# Side chain by side chain: a nanobody for SdhE

The target was FAD assembly factor SdhE from Rhodosalinus sediminis.

Target sequence: MRSMRRGTKEMDVILMRYFEAEGASLDAAALDQYEALLEEGDTDLYAWISGQTPPPERHAEAVAAIQALLPSTE

Starting nanobody, numbered sequentially along the chain: QVQLVESGGGSAQPGGSLRLSCAVSGSISNIVLVGWFRQAPGKQRELVARIRTYNSRPNYADSVKGRFTISRDNGWNTVYLQSNSLKPEDSAVYYCNVRKLIPGEIRTYDYWGQGTQVTVSS

Modelled complex:
């Protein structure tokens, strides 16, 4: 049985939710930004999206857009 | 911690206007969304309008598009809802909402005001 990658699965859900919510309205530049973000490692993505580490400028807009769609508590 | 105080509610006639205000105090860092929700008696709370802070781009419920406008001051200390062409179905308690990022976690936290009543007579 294939083992599941915990961080990768959570990150896949977050990225998929963002793309489902925004993907049809993204212009070509925003789609390029999203695809460039997908090439980054899960550890870096987690640190940026959680707000633990600021993202590099090339990813700042895409990361902020994802952060706005993160699940809310209370 | 954030505290939200709504004002500007009241009575209006059909076709009238009201401007709602939300005073935002406390820590405003890591705010990702600011908005307005409403709840009529016997109904679920529904989104009215919200702004993404990173680009100030608004989003509206279909029922209010073209009639309501959300805005804010430069410092995000006050958020407004200009409510034009009011209809009886707009009658509800309107709540200000702020959503903040929780640093180091893949989640956010919602803060709510106590609400302000809007009543549009038939």
């Amino acid at each position: 049985m294939r083992s599941m990658r915990r961080g990768t699965k959570e990150m896949d859900v977050i990225l998929m939710r963002y793309f489902e919510a925004e993907g049809a309205s993204l212009d070509a530049a925003a789609l390029d930004q999203y695809e460039a973000l997908l090439e980054e490692g899960d550890t870096d993505l987690y640190a940026w999206i959680s707000g633990q580490t600021p993202p590099p400028e090339r990813h700042a807009e895409a990361v902020a857009a994802i952060q706005a769609l993160l699940p809310s508590t209370e | 911690q954030v505290q939200l105080v709504e004002s500007g509610g009241g009575s209006a006639q059909p076709g009238g206007s009201l401007r709602l205000s939300c005073a935002v105090s406390g820590s405003i860092s890591n705010i990702v969304l600011v908005g307005w929700f409403r709840q009529a008696p016997g109904k679920q709370r529904e989104l009215v309008a919200r702004i993404r802070t990173y680009n100030s781009r608004p989003n509206y419920a279909d029922s209010v598009k073209g009639r309501f406008t959300i805005s804010r001051d430069n410092g995000w200390n006050t958020v407004y809802l200009q409510s034009n062409s009011l209809k009886p179905e707009d009658s509800a308690v309107y709540y200000c909402n702020v959503r903040k990022l929780i640093p180091g976690e893949i989640r956010t936290y919602d803060y709510w005001g106590q609400g302000t009543q809007v009543t549009v007579s038939s």

Nothing here was measured: all structures and binding effects were computational predictions.

## 1. I102H

For I102H, the model expected binding to hold. In the binder's CDR3 loop, I102 only grazed the target's S50 and T73. Histidine still brushed S50, while the binder's T108 lost a backbone hydrogen bond to T73. The starting design remained the baseline.

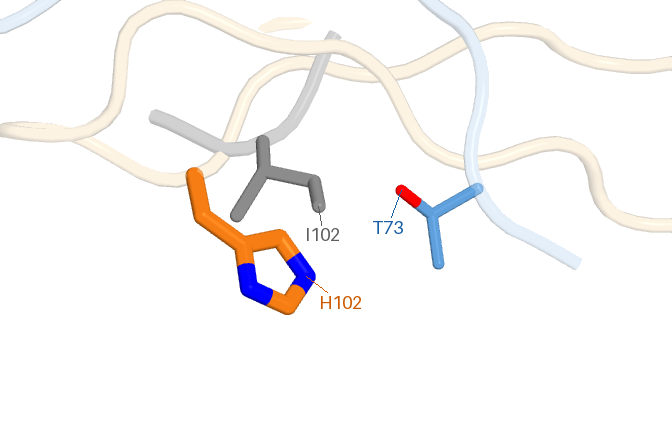
I102H near the target's T73, with the old side chain in gray, the new one in orange and target residues in blue. The close-ups each come from a single predicted structure, whose polar contacts are dashed; the description keeps to bonds found in a majority of the models.

## 2. R99E

With R99E, the predicted grip on the target loosened sharply. R99, in CDR3, had rested against the target's S72, and the glutamate variant could not be placed reliably. Shortening the side chain and reversing its charge may both have hurt. Arginine stayed.

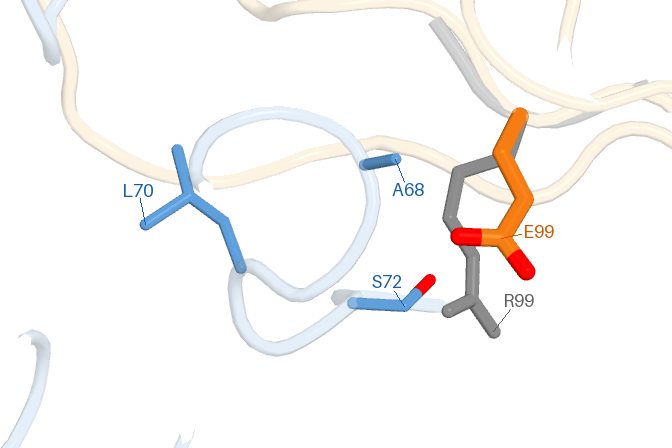
R99E laid onto the earlier design's pose, with the target's A68, L70 and S72.

## 3. I102M

The computed call for I102M was that binding went down. Methionine is longer and more flexible than isoleucine, and the model found no convincing pose with it. Isoleucine's faint contacts with the target's S50 and T73 did not explain the drop, and the swap was discarded.

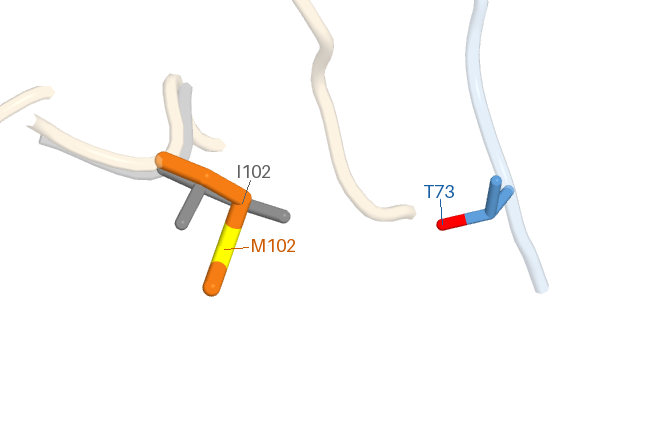
I102M beside the target's T73.

## 4. I102L

Carrying I102L, the binder was impaired in predicted binding relative to the baseline, and its pose was uncertain. Leucine differs from isoleucine only in where it branches. Since polar histidine had been tolerated, hydrophobicity alone did not seem to be what this position needed. I102 was retained.

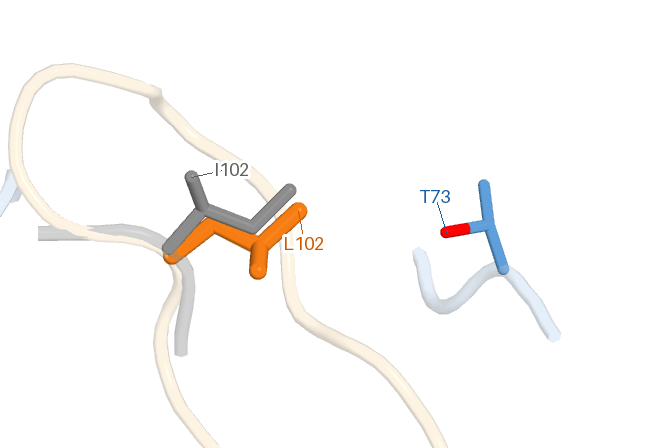
I102L beside the target's T73.

## 5. E105V

The binder carrying E105V was predicted to outperform the baseline. In CDR3, E105 had made glancing contact with the target's S50, and valine lightly touched both S50 and Y46. With so little contact, the gain may have come from removing a charge near the target or from a branched residue steadying the loop. This became the baseline.

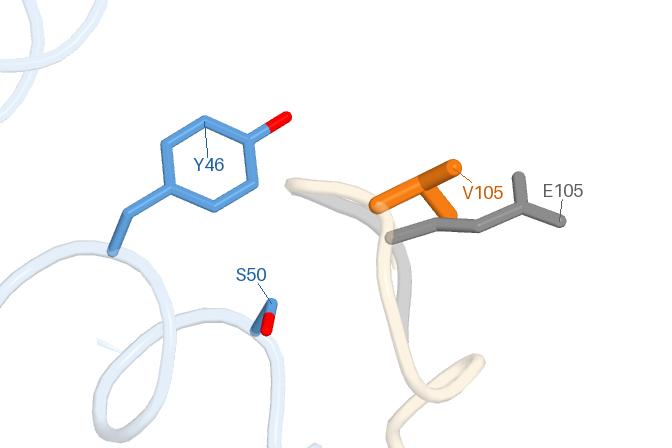
E105V with the target's Y46 and S50.

## 6. I102Y

Were I102Y adopted, the model indicated, the target would be held far more weakly. Tyrosine put a large ring where isoleucine had skimmed the target's S50 and T73, and no dependable pose emerged. The contacts did not reveal why histidine alone among the replacements had been tolerated. The baseline kept isoleucine.

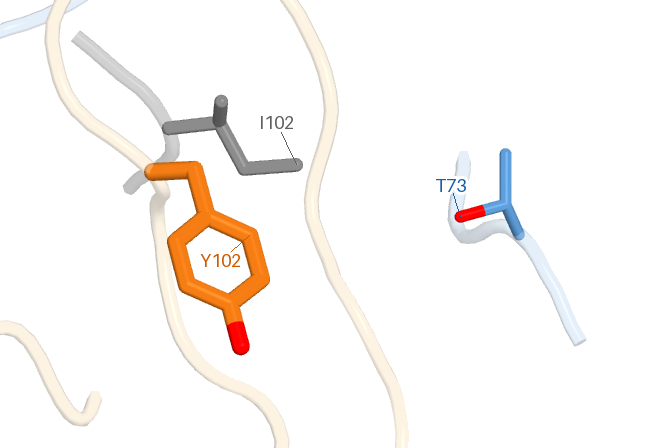
I102Y beside the target's T73.

## 7. I106W

For I106W, the model expected binding to fall steeply. I106, in CDR3, nestled among the target's I14, Y46, I49, S50 and L70, a largely hydrophobic pocket. The tryptophan variant had no trustworthy pose, plausibly because its double ring was too bulky for that space. It was set aside.

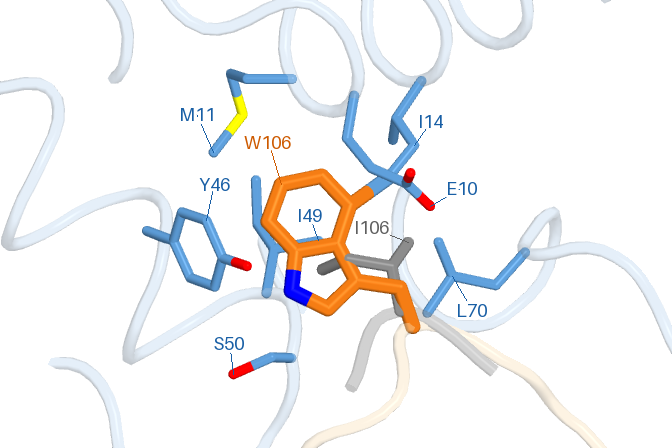
I106W among the target's E10, M11, I14, Y46, I49, S50 and L70.

## 8. Y54H

The predicted grip of the Y54H variant tightened. In CDR2, Y54 had leaned on E61 and A64 of a target helix, whereas histidine touched just A64. A smaller ring may have sat more comfortably against the helix, though the contacts alone did not account for the gain. H54 joined V105 in the baseline.

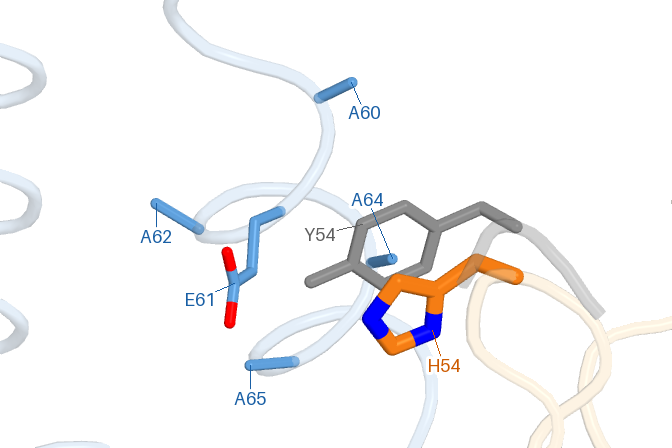
Y54H alongside the target's A60, E61, A62, A64 and A65.

## 9. G104Y

For G104Y, the modelled verdict was that binding was down. The backbone of G104, in CDR3, had hydrogen-bonded to the target's S50 and Q52. Tyrosine lay against Q52 instead, and the binder's I102 gained contact with the target's T73, but those bonds disappeared. Glycine probably allowed a close backbone approach that tyrosine could not, and it was kept.

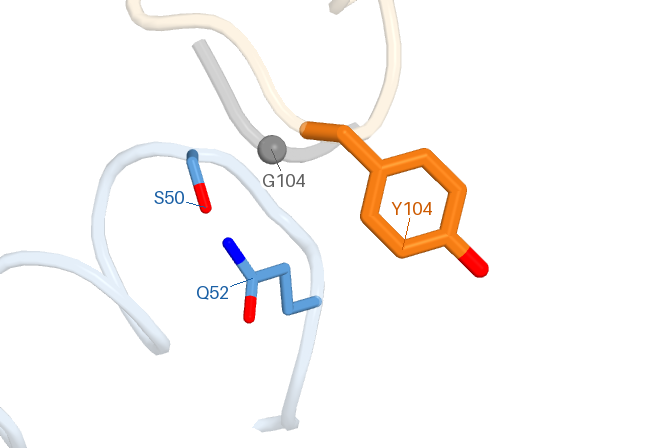
G104Y with the target's S50 and Q52.

## 10. D110P

With D110P, the binder improved on the baseline in predicted binding. D110, late in CDR3, had hydrogen-bonded to the target's S72, while proline rested against the target's E74. The binder's R99 gained a hydrogen bond to the backbone of target L70 and contact with S72, although the binder's I106 and T108 lost touch with L70.

Proline may have stiffened the loop usefully, and it removed a negative charge near the acidic E74. The swap was carried forward.

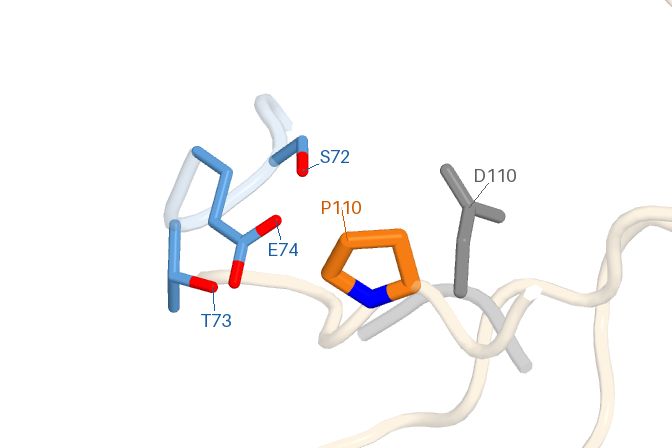
D110P with the target's S72, T73 and E74.

## 11. I106L

The I106L variant outperformed the baseline in computed binding. Leucine preserved isoleucine's contacts with the target's E10, I14, Y46, I49 and S50 and also reached M11, while the binder's T108 regained contact with the target's L70. Moving the branch point outward apparently filled the pocket better without the bulk of tryptophan. L106 entered the baseline.

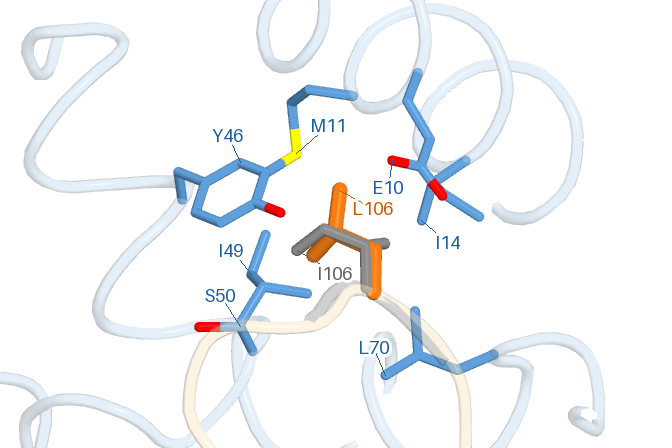
I106L among the target's E10, M11, I14, Y46, I49, S50 and L70.

## 12. L101P

Had L101P been adopted, the target would have been held more weakly, according to the model. Both leucine and proline at this CDR3 position touched the target's Q67, so the contacts left the loss unexplained. Proline may have offered less nonpolar surface or constrained the backbone awkwardly. Leucine remained.

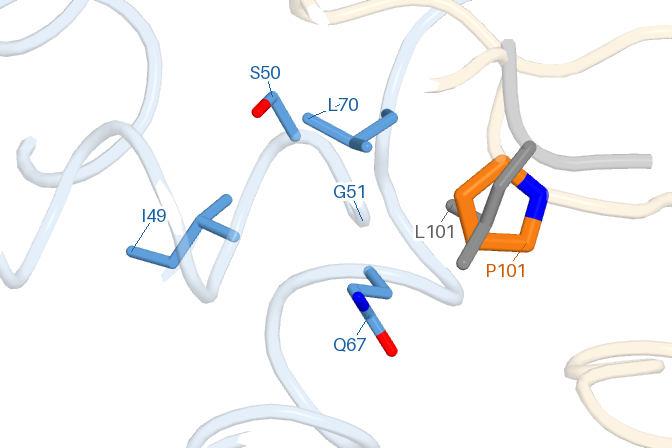
L101P near the target's I49, S50, G51, Q67 and L70.

## 13. K100S

For K100S, the model expected binding to stay level. Neither lysine nor serine at this CDR3 position made lasting contact with the target, which probably explained why losing a long, charged side chain mattered so little. The baseline was unchanged.

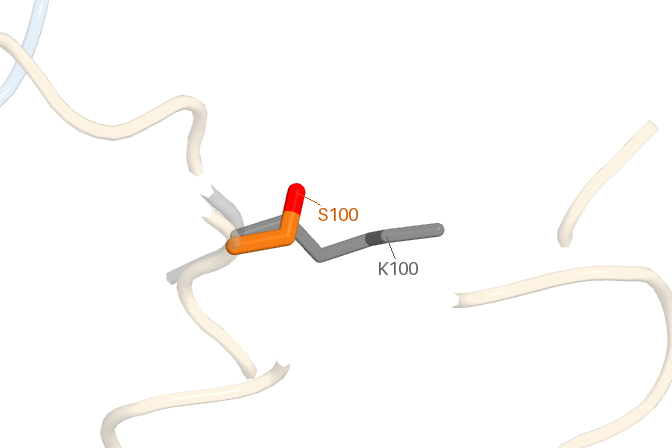
K100S, with no target residue close enough to be drawn.

## 14. L101Q

L101Q loosened the binder's predicted grip. Glutamine gave up leucine's contact with the target's Q67 and hydrogen-bonded to the backbone of target S50. The binder's G104 traded its bonds to target Y46 and S50 for a backbone-to-backbone bond with S50, and contact with target L70 passed from the binder's T108 to L106.

Together with the proline result, this suggested that leucine's nonpolar shape helped seat the loop. L101 was kept.

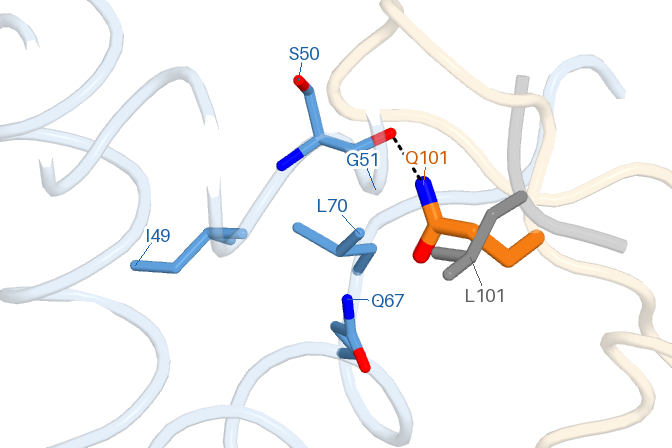
L101Q near the target's I49, S50, G51, Q67 and L70.

## 15. L106G

The prediction for L106G was that binding went far down. Leucine had filled the pocket lined by the target's E10, M11, I14, Y46, I49 and S50; glycine merely skimmed Y46, S50, L70 and P71. The binder's L101 picked up target S50 and G51, its G104 rearranged its hydrogen bonds, and its V32 lost target Q67.

Glycine likely left the pocket empty, just as tryptophan seemed to overfill it. The baseline retained L106.

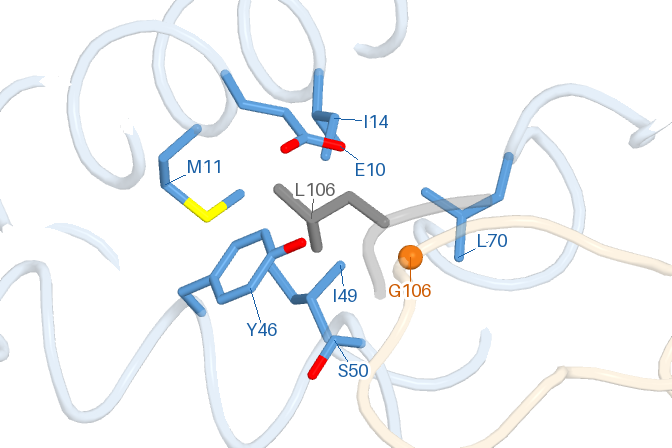
L106G among the target's E10, M11, I14, Y46, I49, S50 and L70.

## 16. R52K

Carrying R52K, the binder was essentially unchanged in predicted binding. Like arginine, lysine at this CDR2 position formed a salt bridge with the target's E22 and lay against its A68. Either long, positive side chain seemed able to do the job, and R52 stayed.

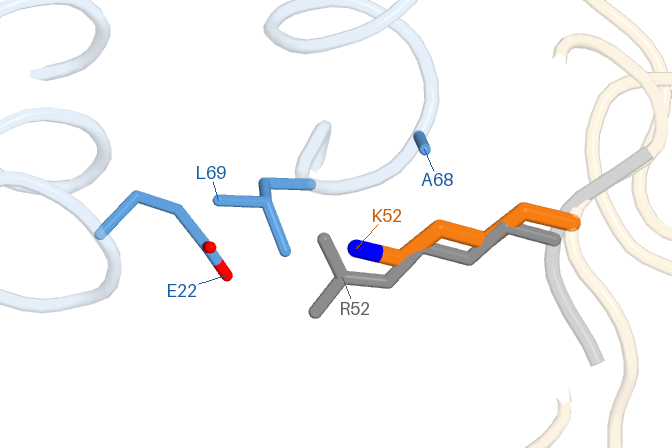
R52K with the target's E22, A68 and L69.

## 17. Y109R

The Y109R variant roughly matched the baseline in modelled binding. Tyrosine and arginine each only brushed the target's T73, so this CDR3 side chain appeared to contribute little by now. The swap was not taken up.

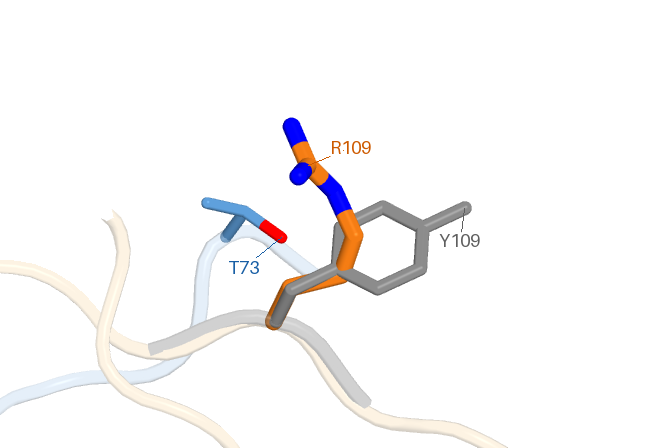
Y109R beside the target's T73.

## The best design

The best design carried Y54H + E105V + I106L + D110P. It was predicted to bind far better than the starting nanobody, with a confidently modelled interface.

Final sequence: QVQLVESGGGSAQPGGSLRLSCAVSGSISNIVLVGWFRQAPGKQRELVARIRTHNSRPNYADSVKGRFTISRDNGWNTVYLQSNSLKPEDSAVYYCNVRKLIPGVLRTYPYWGQGTQVTVSS

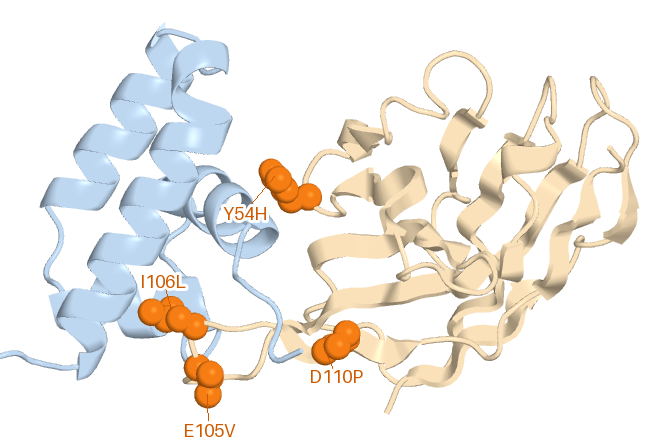
The whole final complex, with the target in pale blue, the binder in pale orange and side chains that differ from the start as orange spheres.

## What this target wants from a binder

The predictions favored an interface carried mainly by CDR3, with a medium-sized aliphatic side chain at binder position 106 in the pocket around the target's M11, I14, Y46 and I49. Leucine did best, while tryptophan and glycine were very costly. Nearby, they favored G104 for its backbone bonds to target Y46 and S50, leucine at 101 against target Q67, and valine over glutamate at 105.

Along the target's tail, the modelled binder relied on R99 bonding to the L70 backbone and T108 pairing backbones with P71 and T73. Proline was preferred to aspartate at 110, beside target E74, which also hydrogen-bonded to the binder's framework residue W112.

Outside CDR3, the predictions accepted arginine or lysine at 52 opposite target E22, and favored histidine at 54 against target A64 and A65. The binder's V32 and L33, never varied, covered target A68.

Positions 100 and 109 tolerated the swaps tried, but light contact did not guarantee freedom: 102 accepted histidine yet not methionine, leucine or tyrosine. The predictions also argued against glutamate at 99, proline or glutamine at 101, and tyrosine at 104.